Designing a minibinder against a DUF2087 domain-containing protein from Actinomycetota

Target sequence: MVGAVALRWASADDLATSTGVRRRDVVRTLAPLVQAGLVTREGERYRLDEAAWRSVSQQLPQAAPPHPRIAFGMTSDEADVLGRFFTGQRLTEIPASWSKRLVVLERLALEFEPGRRYTEAEVNALLAPFHDDYASLRRHLVDEGLLDRDRGVFWRSGGRVV

Starting binder sequence: NPSDNYLQIGIRPSKDIIIYLELDKNKKLTLAVLKDGKYYEKIYQFPKDSKDSVGELIIKSLILFNAFSEKIINQ

Structure prediction before any mutation:
Amino acid sequence: MVGAVALRWASADDLATSTGVRRRDVVRTLAPLVQAGLVTREGERYRLDEAAWRSVSQQLPQAAPPHPRIAFGMTSDEADVLGRFFTGQRLTEIPASWSKRLVVLERLALEFEPGRRYTEAEVNALLAPFHDDYASLRRHLVDEGLLDRDRGVFWRSGGRVV
Amino acid sequence: NPSDNYLQIGIRPSKDIIIYLELDKNKKLTLAVLKDGKYYEKIYQFPKDSKDSVGELIIKSLILFNAFSEKIINQ
């Protein structure tokens, strides 16, 4: 049992020092978490209730909103669509529905600068961080007129300006 | 299944606000906010040799998150 109990509990003063956040703001952040049973308080010391935290996370129903970087440049309704198909900054699947797929493709088109030309390898490198099947993404972008191509050269030919 | 992250939370308090935090296994905390079309980000690196439990790192992450997001949301 060496050190385990001490490492699990922290005072508001220790938390303020380690985070650089004022003690008042530490206490204000923790108070609703204690009230909800997600944090346990004994005297002036706090600890995460790991079982309560696990139970709440297992009951969450819906896809989370998309990462703010993914939602940037898109409308609020489009962000709802993106949240269903992205986890963090990765696209989990290419939507089968054309209208939802178009939202995803318009977001991916934002990675390409208007007026710049790209090789196929450069297009793949820009798309690969989003999805393993980047070749399908590239094909869809061309099919929807968001990218155009000629003789191995690609360029942005549609989509919004942010 | 197995995530490399200790914590990953996205919250959408309104149509025009998305907030996000992620604490990865390397003890790097990423905080991000999109508010009214503007993007804000802050990254904190907890010491890699820290003896903090995962629970303690989560509490500290939530404290940092609240401080960061309150400044942006309540401006």
């Amino acid at each position: 049992m060496v050190g385990a109990v001490a490492l699990r509990w922290a005072s508001a003063d220790d938390l303020a020092t380690s985070t650089g956040v004022r003690r008042r703001d530490v206490v204000r952040t923790l108070a609703p978490l204690v009230q909800a049973g997600l944090v346990t308080r004994e005297g002036e010391r706090y600890r995460l209730d790991e079982a309560a935290w696990r139970s709440v996370s297992q009951q969450l129903p819906q896809a989370a909103p998309p990462h703010p970087r993914i939602a940037f440049g898109m409308t609020s309704d489009e962000a709802d669509v993106l949240g269903r198909f992205f986890t963090g900054q990765r696209l989990t699947e290419i939507p089968a529905s054309w209208s939802k797929r178009l939202v995803v493709l318009e977001r991916l088109a934002l990675e390409f600068e208007p007026g710049r030309r790209y090789t196929e390898a450069e297009v793949n490198a820009l798309l690969a961080p989003f999805h393993d099947d980047y070749a399908s993404l590239r094909r869809h972008l061309v099919d929807e007129g968001l990218l155009d191509r000629d003789r191995g050269v690609f360029w942005r030919s549609g989509g919004r300006v942010v | 299944n197995p995530s490399d992250n200790y914590l990953q939370i996205g919250i959408r308090p309104s149509k025009d606000i998305i907030i996000y935090l992620e604490l990865d296994k390397n003890k790097k905390l990423t905080l991000a906010v999109l508010k009214d079309g503007k993007y804000y980000e802050k990254i904190y690196q907890f010491p890699k040799d820290s003896k903090d439990s995962v629970g303690e790192l989560i509490i500290k992450s939530l404290i940092l998150f609240n401080a960061f997001s309150e400044k942006i949301i309540n401006q």

All structures and binding outcomes described here came from computational prediction, and none were measured.

The first mutant changed Leu64 to Phe in the binder's helix, and its predicted grip on the target loosened. Phe64 lay against target Thr19 as the leucine had, but binder Ile63 lost contact with target Leu30, and binder Ala67 with target Val21. The larger ring may have nudged the helix out of place. The starting design remained the current lead.

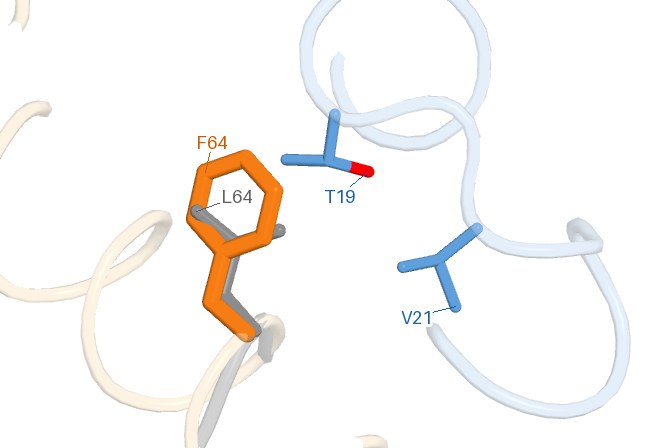
Binder Leu64 to Phe near target Thr19 and Val21, with the old side chain in gray, the new one in orange and target residues in blue. Dashes in these pictures mark polar contacts in a single prediction; some don't hold up in repeat predictions, and the text doesn't count them.

What happened to predicted binding with Tyr20 to Trp and Asn66 to Leu was that it stayed put. On the binder's second strand, Trp20 kept the tyrosine's contacts with target His67 and Pro68 and added Pro66 and Gly88. In the helix, Leu66 still touched target Thr29 but could not make the asparagine's hydrogen bond to it, and binder Ala67 lost target Val21. A gain and a loss may have cancelled, and the pair was not kept.

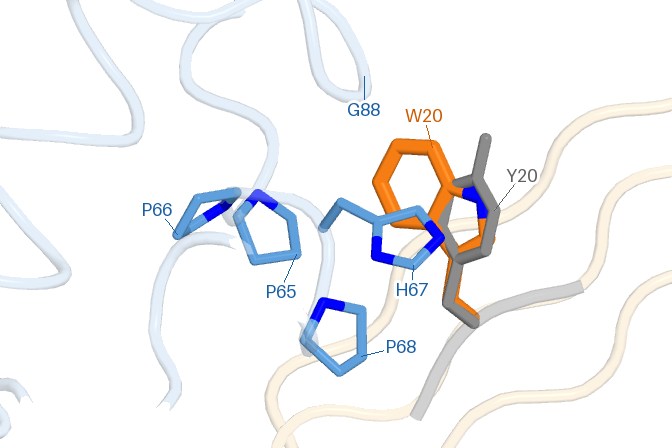
Binder Tyr20 to Trp beside target Pro66, His67, Pro68 and Gly88.

Glu56 to Val with Asn66 to Asp, both in the binder's helix, strengthened predicted binding. Glu56 had made no steady contact, whereas the compact, nonpolar valine settled against target Arg8 and Ala10. Asp66 preserved the hydrogen bond to target Thr29. Binder Ser53 gained a backbone hydrogen bond with target Leu7, and binder Ile59 reached target Leu30, although the contact between binder Ala67 and target Val21 disappeared. Neither change was tested alone, so the credit could not be divided. This mutant became the current lead.

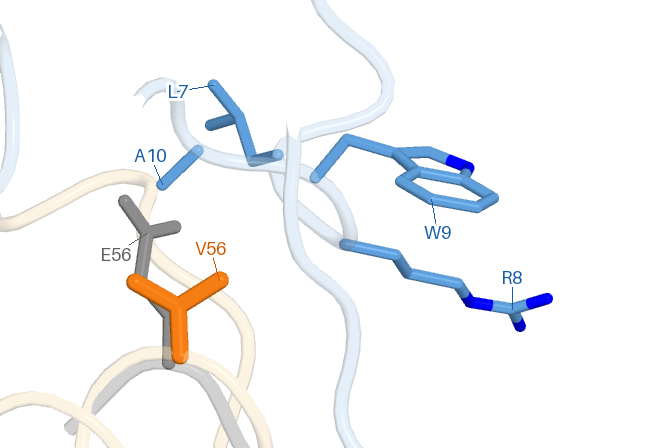
Binder Glu56 to Val beside target Leu7, Arg8, Trp9 and Ala10.

With Ile18 to Leu and Ser53 to Asn, the binder's modelled grip neither tightened nor loosened. Leu18, on the second strand, held target Pro65 and Pro68 but lost Pro66. Asn53, in a loop, stayed against target Arg8 without the serine's hydrogen bonds to the backbone of target Leu7. Binder Arg12 also let go of target Pro65 and Ser76. These losses had no clear cost, and neither change was carried forward.

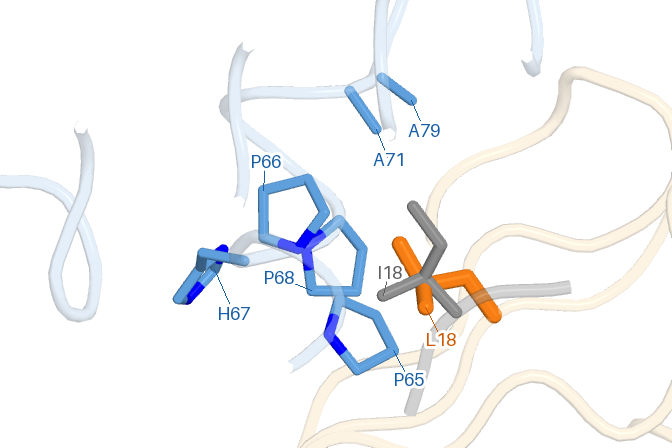
Binder Ile18 to Leu near target Pro65, Pro66 and Pro68.

Predicted binding also held steady when binder Val56 was changed to Ile. The longer side chain kept target Arg8 and traded Ala10 for Trp9, while binder Ile59 lost target Leu30. Either branched, nonpolar residue appeared to suit this spot, and the current lead kept valine.

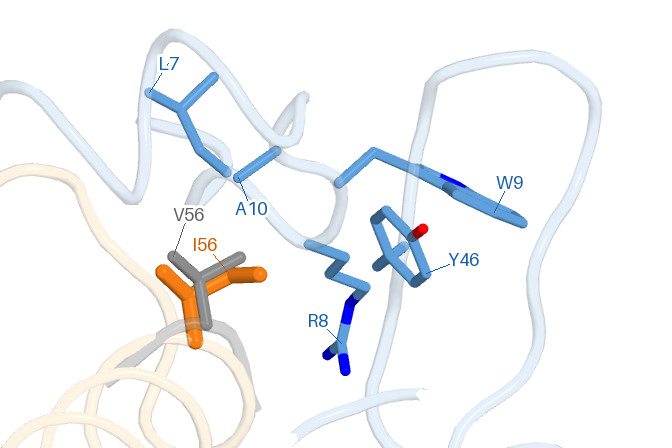
Binder Val56 to Ile near target Arg8, Trp9 and Ala10.

Ile63 to Tyr in the binder's helix greatly weakened predicted binding. The isoleucine had nestled among target Leu15, Thr19, Val21, Val26 and Leu30, a largely hydrophobic pocket. With tyrosine, the binder could not be placed on the target with any confidence, so there were no reliable new contacts to compare. A long, rigid ring tipped with a hydroxyl probably did not fit, and the change was dropped.

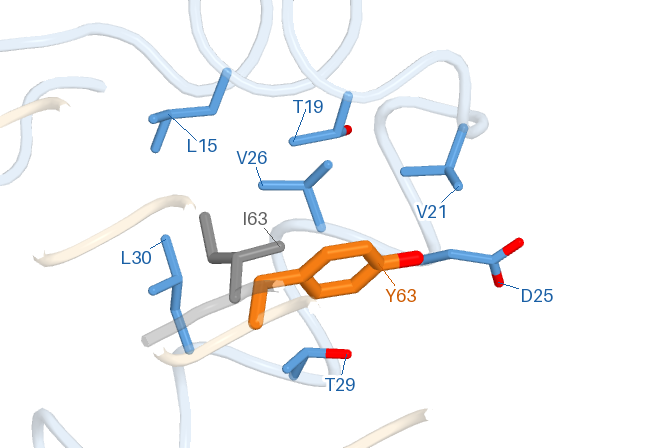
Binder Ile63 to Tyr among target Leu15, Thr19, Val21, Val26 and Leu30.

The computed grip of the Leu64 to Ala mutant was about that of the current lead. Alanine gave up the helix's contact from this position to target Thr19, while binder Arg12 picked up packing against target Ser76. Together with the phenylalanine result, this suggested that position 64 contributed little and tolerated trimming better than added bulk. Leucine was retained.

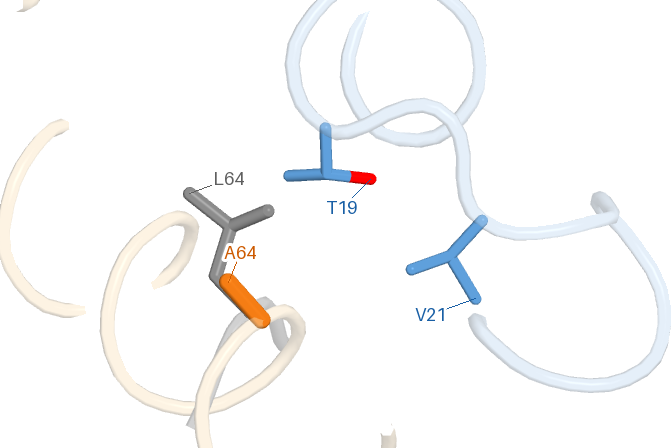
Binder Leu64 to Ala near target Thr19 and Val21.

When binder Leu7 was changed to Gly, predicted binding stayed where it was. The leucine, on the first strand, had rested against target Trp53, and glycine made no steady contact. That nonpolar contact seemed dispensable, perhaps because the binder's helix also covered the tryptophan. The current lead was unchanged.

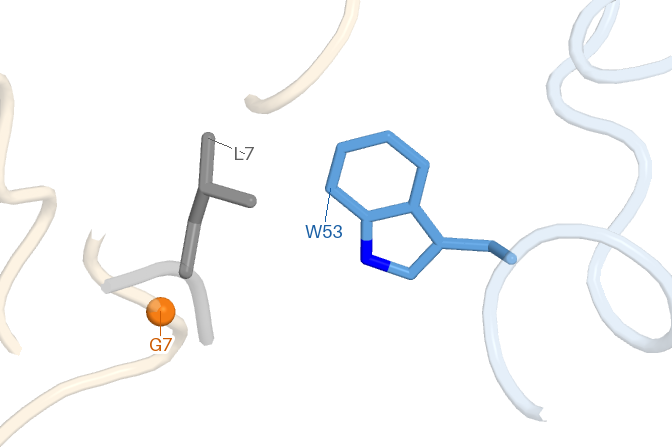
Binder Leu7 to Gly near target Trp53.

Tyr39 to Phe with Glu41 to Phe, on the binder's fourth strand, left modelled binding as it was. Phe39 kept target Pro68 and Arg69 and exchanged Phe72 for His67, and binder Arg12 gained packing on target Ser76. Glu41 had formed a salt bridge with target Arg69 in the starting design, but it had no steady partner in the current lead, and Phe41 found none either. Neither the hydroxyl nor the charge appeared essential. The pair was not adopted.

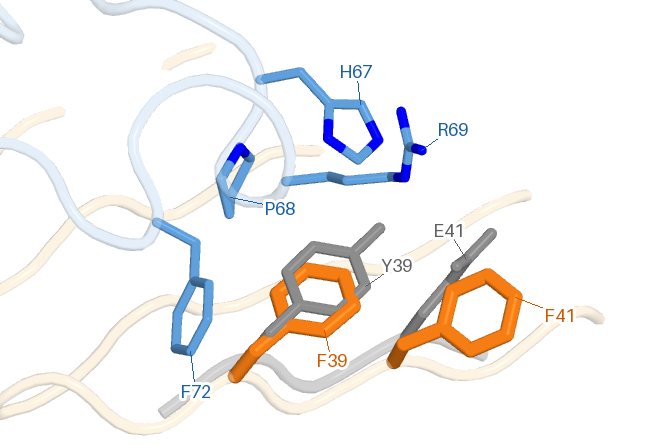
Binder Tyr39 to Phe and Glu41 to Phe near target His67, Pro68, Arg69 and Phe72.

Changing binder Leu7 to Lys made the expected grip neither tighter nor looser. Like glycine, lysine made no steady contact with target Trp53. A long, charged side chain thus did about as well as none, which reinforced the impression that this position mattered little. Leucine stayed.

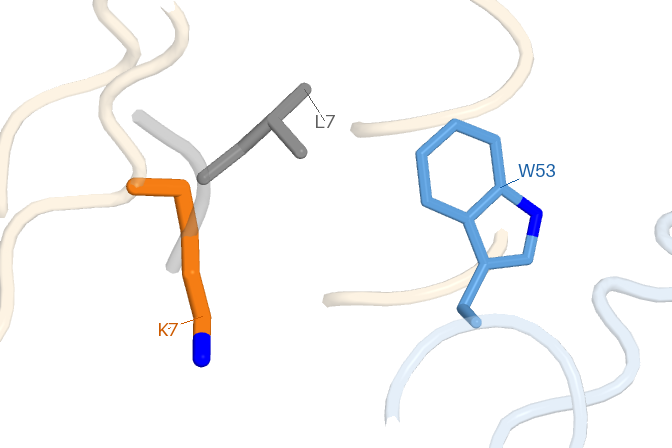
Binder Leu7 to Lys near target Trp53.

With Leu34 to Met and Gly55 to Leu, predicted binding went down sharply. On the third strand, Leu34 had touched target Pro68, Ala71 and Phe72, and methionine kept only Phe72. In the helix, Gly55 had just grazed target Leu48 and Glu50, and the new leucine pressed against Leu48. Binder Tyr39 gained target His67, but binder Lys15, Ile18 and Val56 lost their links to target Ser76, Pro66 and Ala10, respectively. Such scattered losses suggested that the binder had shifted, through crowding at 55, a poorer fit at 34, or both. The pair was discarded.

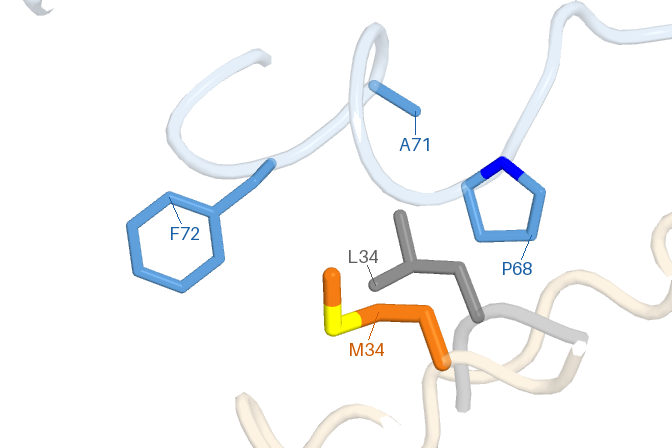
Binder Leu34 to Met near target Pro68, Ala71 and Phe72.

Tyr20 to Trp, this time alone, strengthened predicted binding. The indole again extended the tyrosine's contacts with target His67 and Pro68 to include Pro66 and Gly88, and its broad face probably suited this proline-rich loop. The earlier pairing with Leu66 may have masked the benefit, though that mutant had been built on a different background. This one became the current lead.

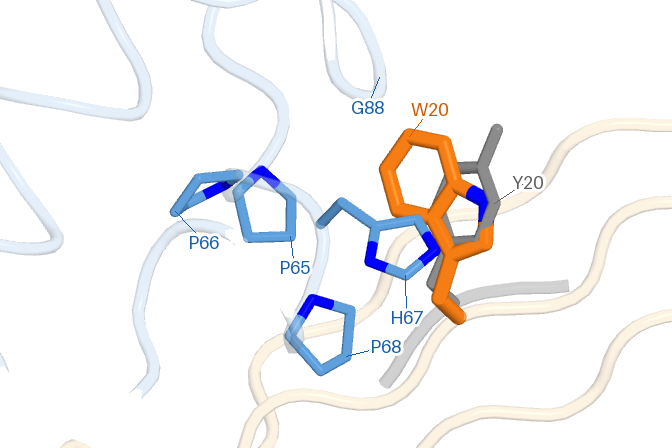
Binder Tyr20 to Trp against target Pro66, His67, Pro68 and Gly88.

The predicted grip of the Ile19 to Leu mutant tightened. Ile19, on the binder's second strand, had only brushed target Pro68, and leucine made no steady contact, so the contacts did not explain the gain. An effect on the binder's own packing was one possibility. The change was carried into the current lead.

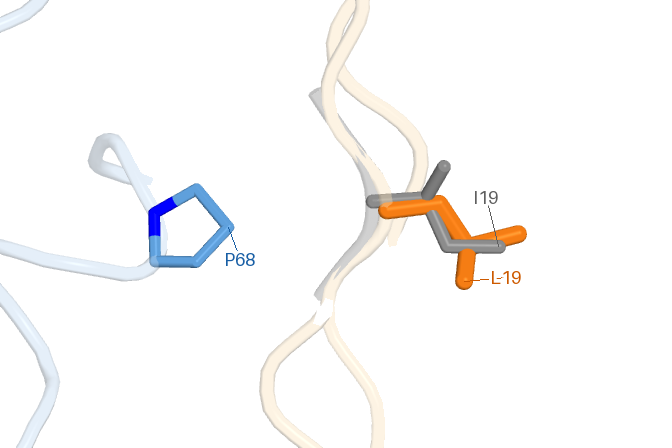
Binder Ile19 to Leu near target Pro68.

Computed binding fell when binder Leu34 was changed to Ile. Both residues touched target Pro68, Ala71 and Phe72, so no lost partner accounted for the decline. Isoleucine branches closer to the backbone and may have fitted the same surface less snugly. The current lead kept leucine.

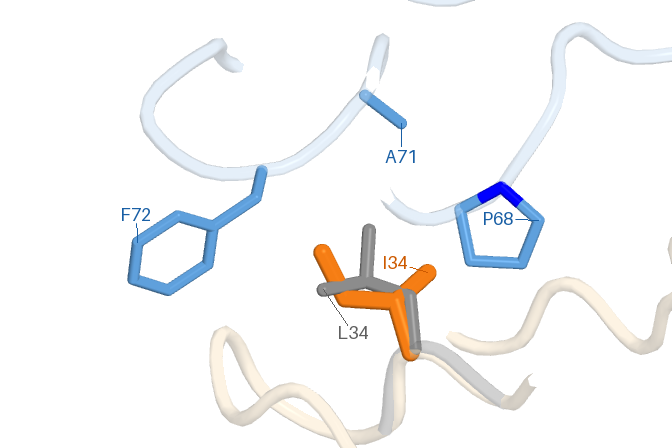
Binder Leu34 to Ile beside target Pro68, Ala71 and Phe72.

Ser53 to Asp in the binder's loop left predicted binding about the same. Aspartate stayed against target Arg8 but lost the hydrogen bonds to target Leu7 and brought a negative charge close to target Glu50. Binder Lys15 and Lys51 lost backbone hydrogen bonds to target Ser76 and Leu7, respectively, and binder Ile58 lost target Trp53. The contacts did not show why this cost so little. Serine was retained.

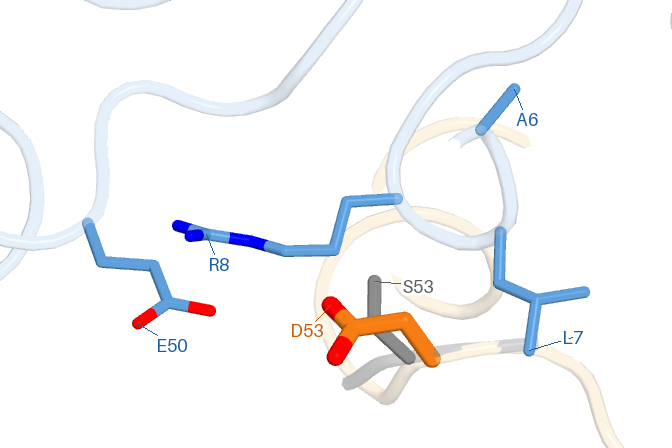
Binder Ser53 to Asp near target Leu7, Arg8 and Glu50.

With Trp20 to Tyr and Val56 to Asn, the binder's modelled grip loosened. Tyrosine gave up target Pro66 and Gly88. Asn56 kept target Arg8 and hydrogen bonded to the backbone of target Leu7, but lost Ala10. Binder Tyr39 also lost target Phe72, and binder Ile59 lost target Leu30. The decline was consistent with undoing the tryptophan's benefit, so the asparagine's own effect remained uncertain. Neither change was kept.

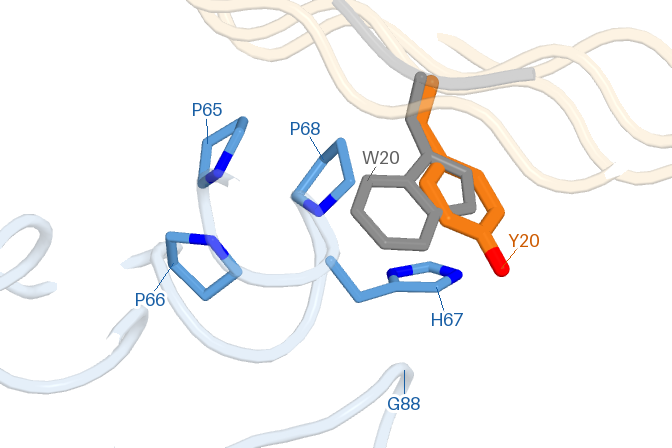
Binder Trp20 to Tyr beside target Pro66, His67, Pro68 and Gly88.

The best design overall carried Ile19 to Leu, Tyr20 to Trp, Glu56 to Val and Asn66 to Asp. It was predicted to bind far better than the starting design, with a confidently modelled interface.

Final binder sequence: NPSDNYLQIGIRPSKDIILWLELDKNKKLTLAVLKDGKYYEKIYQFPKDSKDSVGVLIIKSLILFDAFSEKIINQ

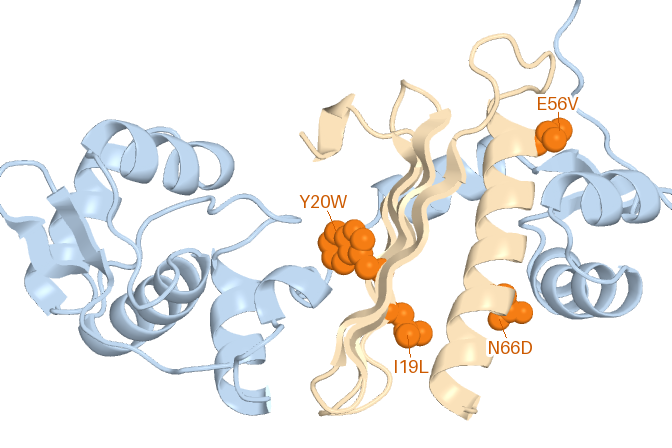
The whole final complex, with the target in pale blue, the binder in pale orange and side chains that differ from the start as orange spheres.

The predictions favored a binder that covered two largely nonpolar patches. On one, the binder's helix placed aliphatic residues at 58, 59, 62 and 63 against target Leu15, Leu30, Leu48, Trp53 and their neighbors, with Ile63 filling a pocket. Val or Ile at binder position 56 suited target Arg8, and the best design kept a hydrogen bond from position 66 to target Thr29. On the other patch, the binder's strands covered the target surface from Pro65 to Phe72, where the predictions favored Trp at 20 and Leu at 34, accepted Ile or Leu at 18 and Tyr or Phe at 39, and preferred Leu at 19 for reasons that were unclear. Salt bridges from binder Arg12 and Glu70 to target Asp80 and Arg28 were also modelled, but were never tested directly.

Binder positions 7, 41 and 53 tolerated the substitutions tried. The changes to avoid, according to the predictions, were Tyr at 63, Phe at 64, Ile at 34, and Met at 34 combined with Leu at 55.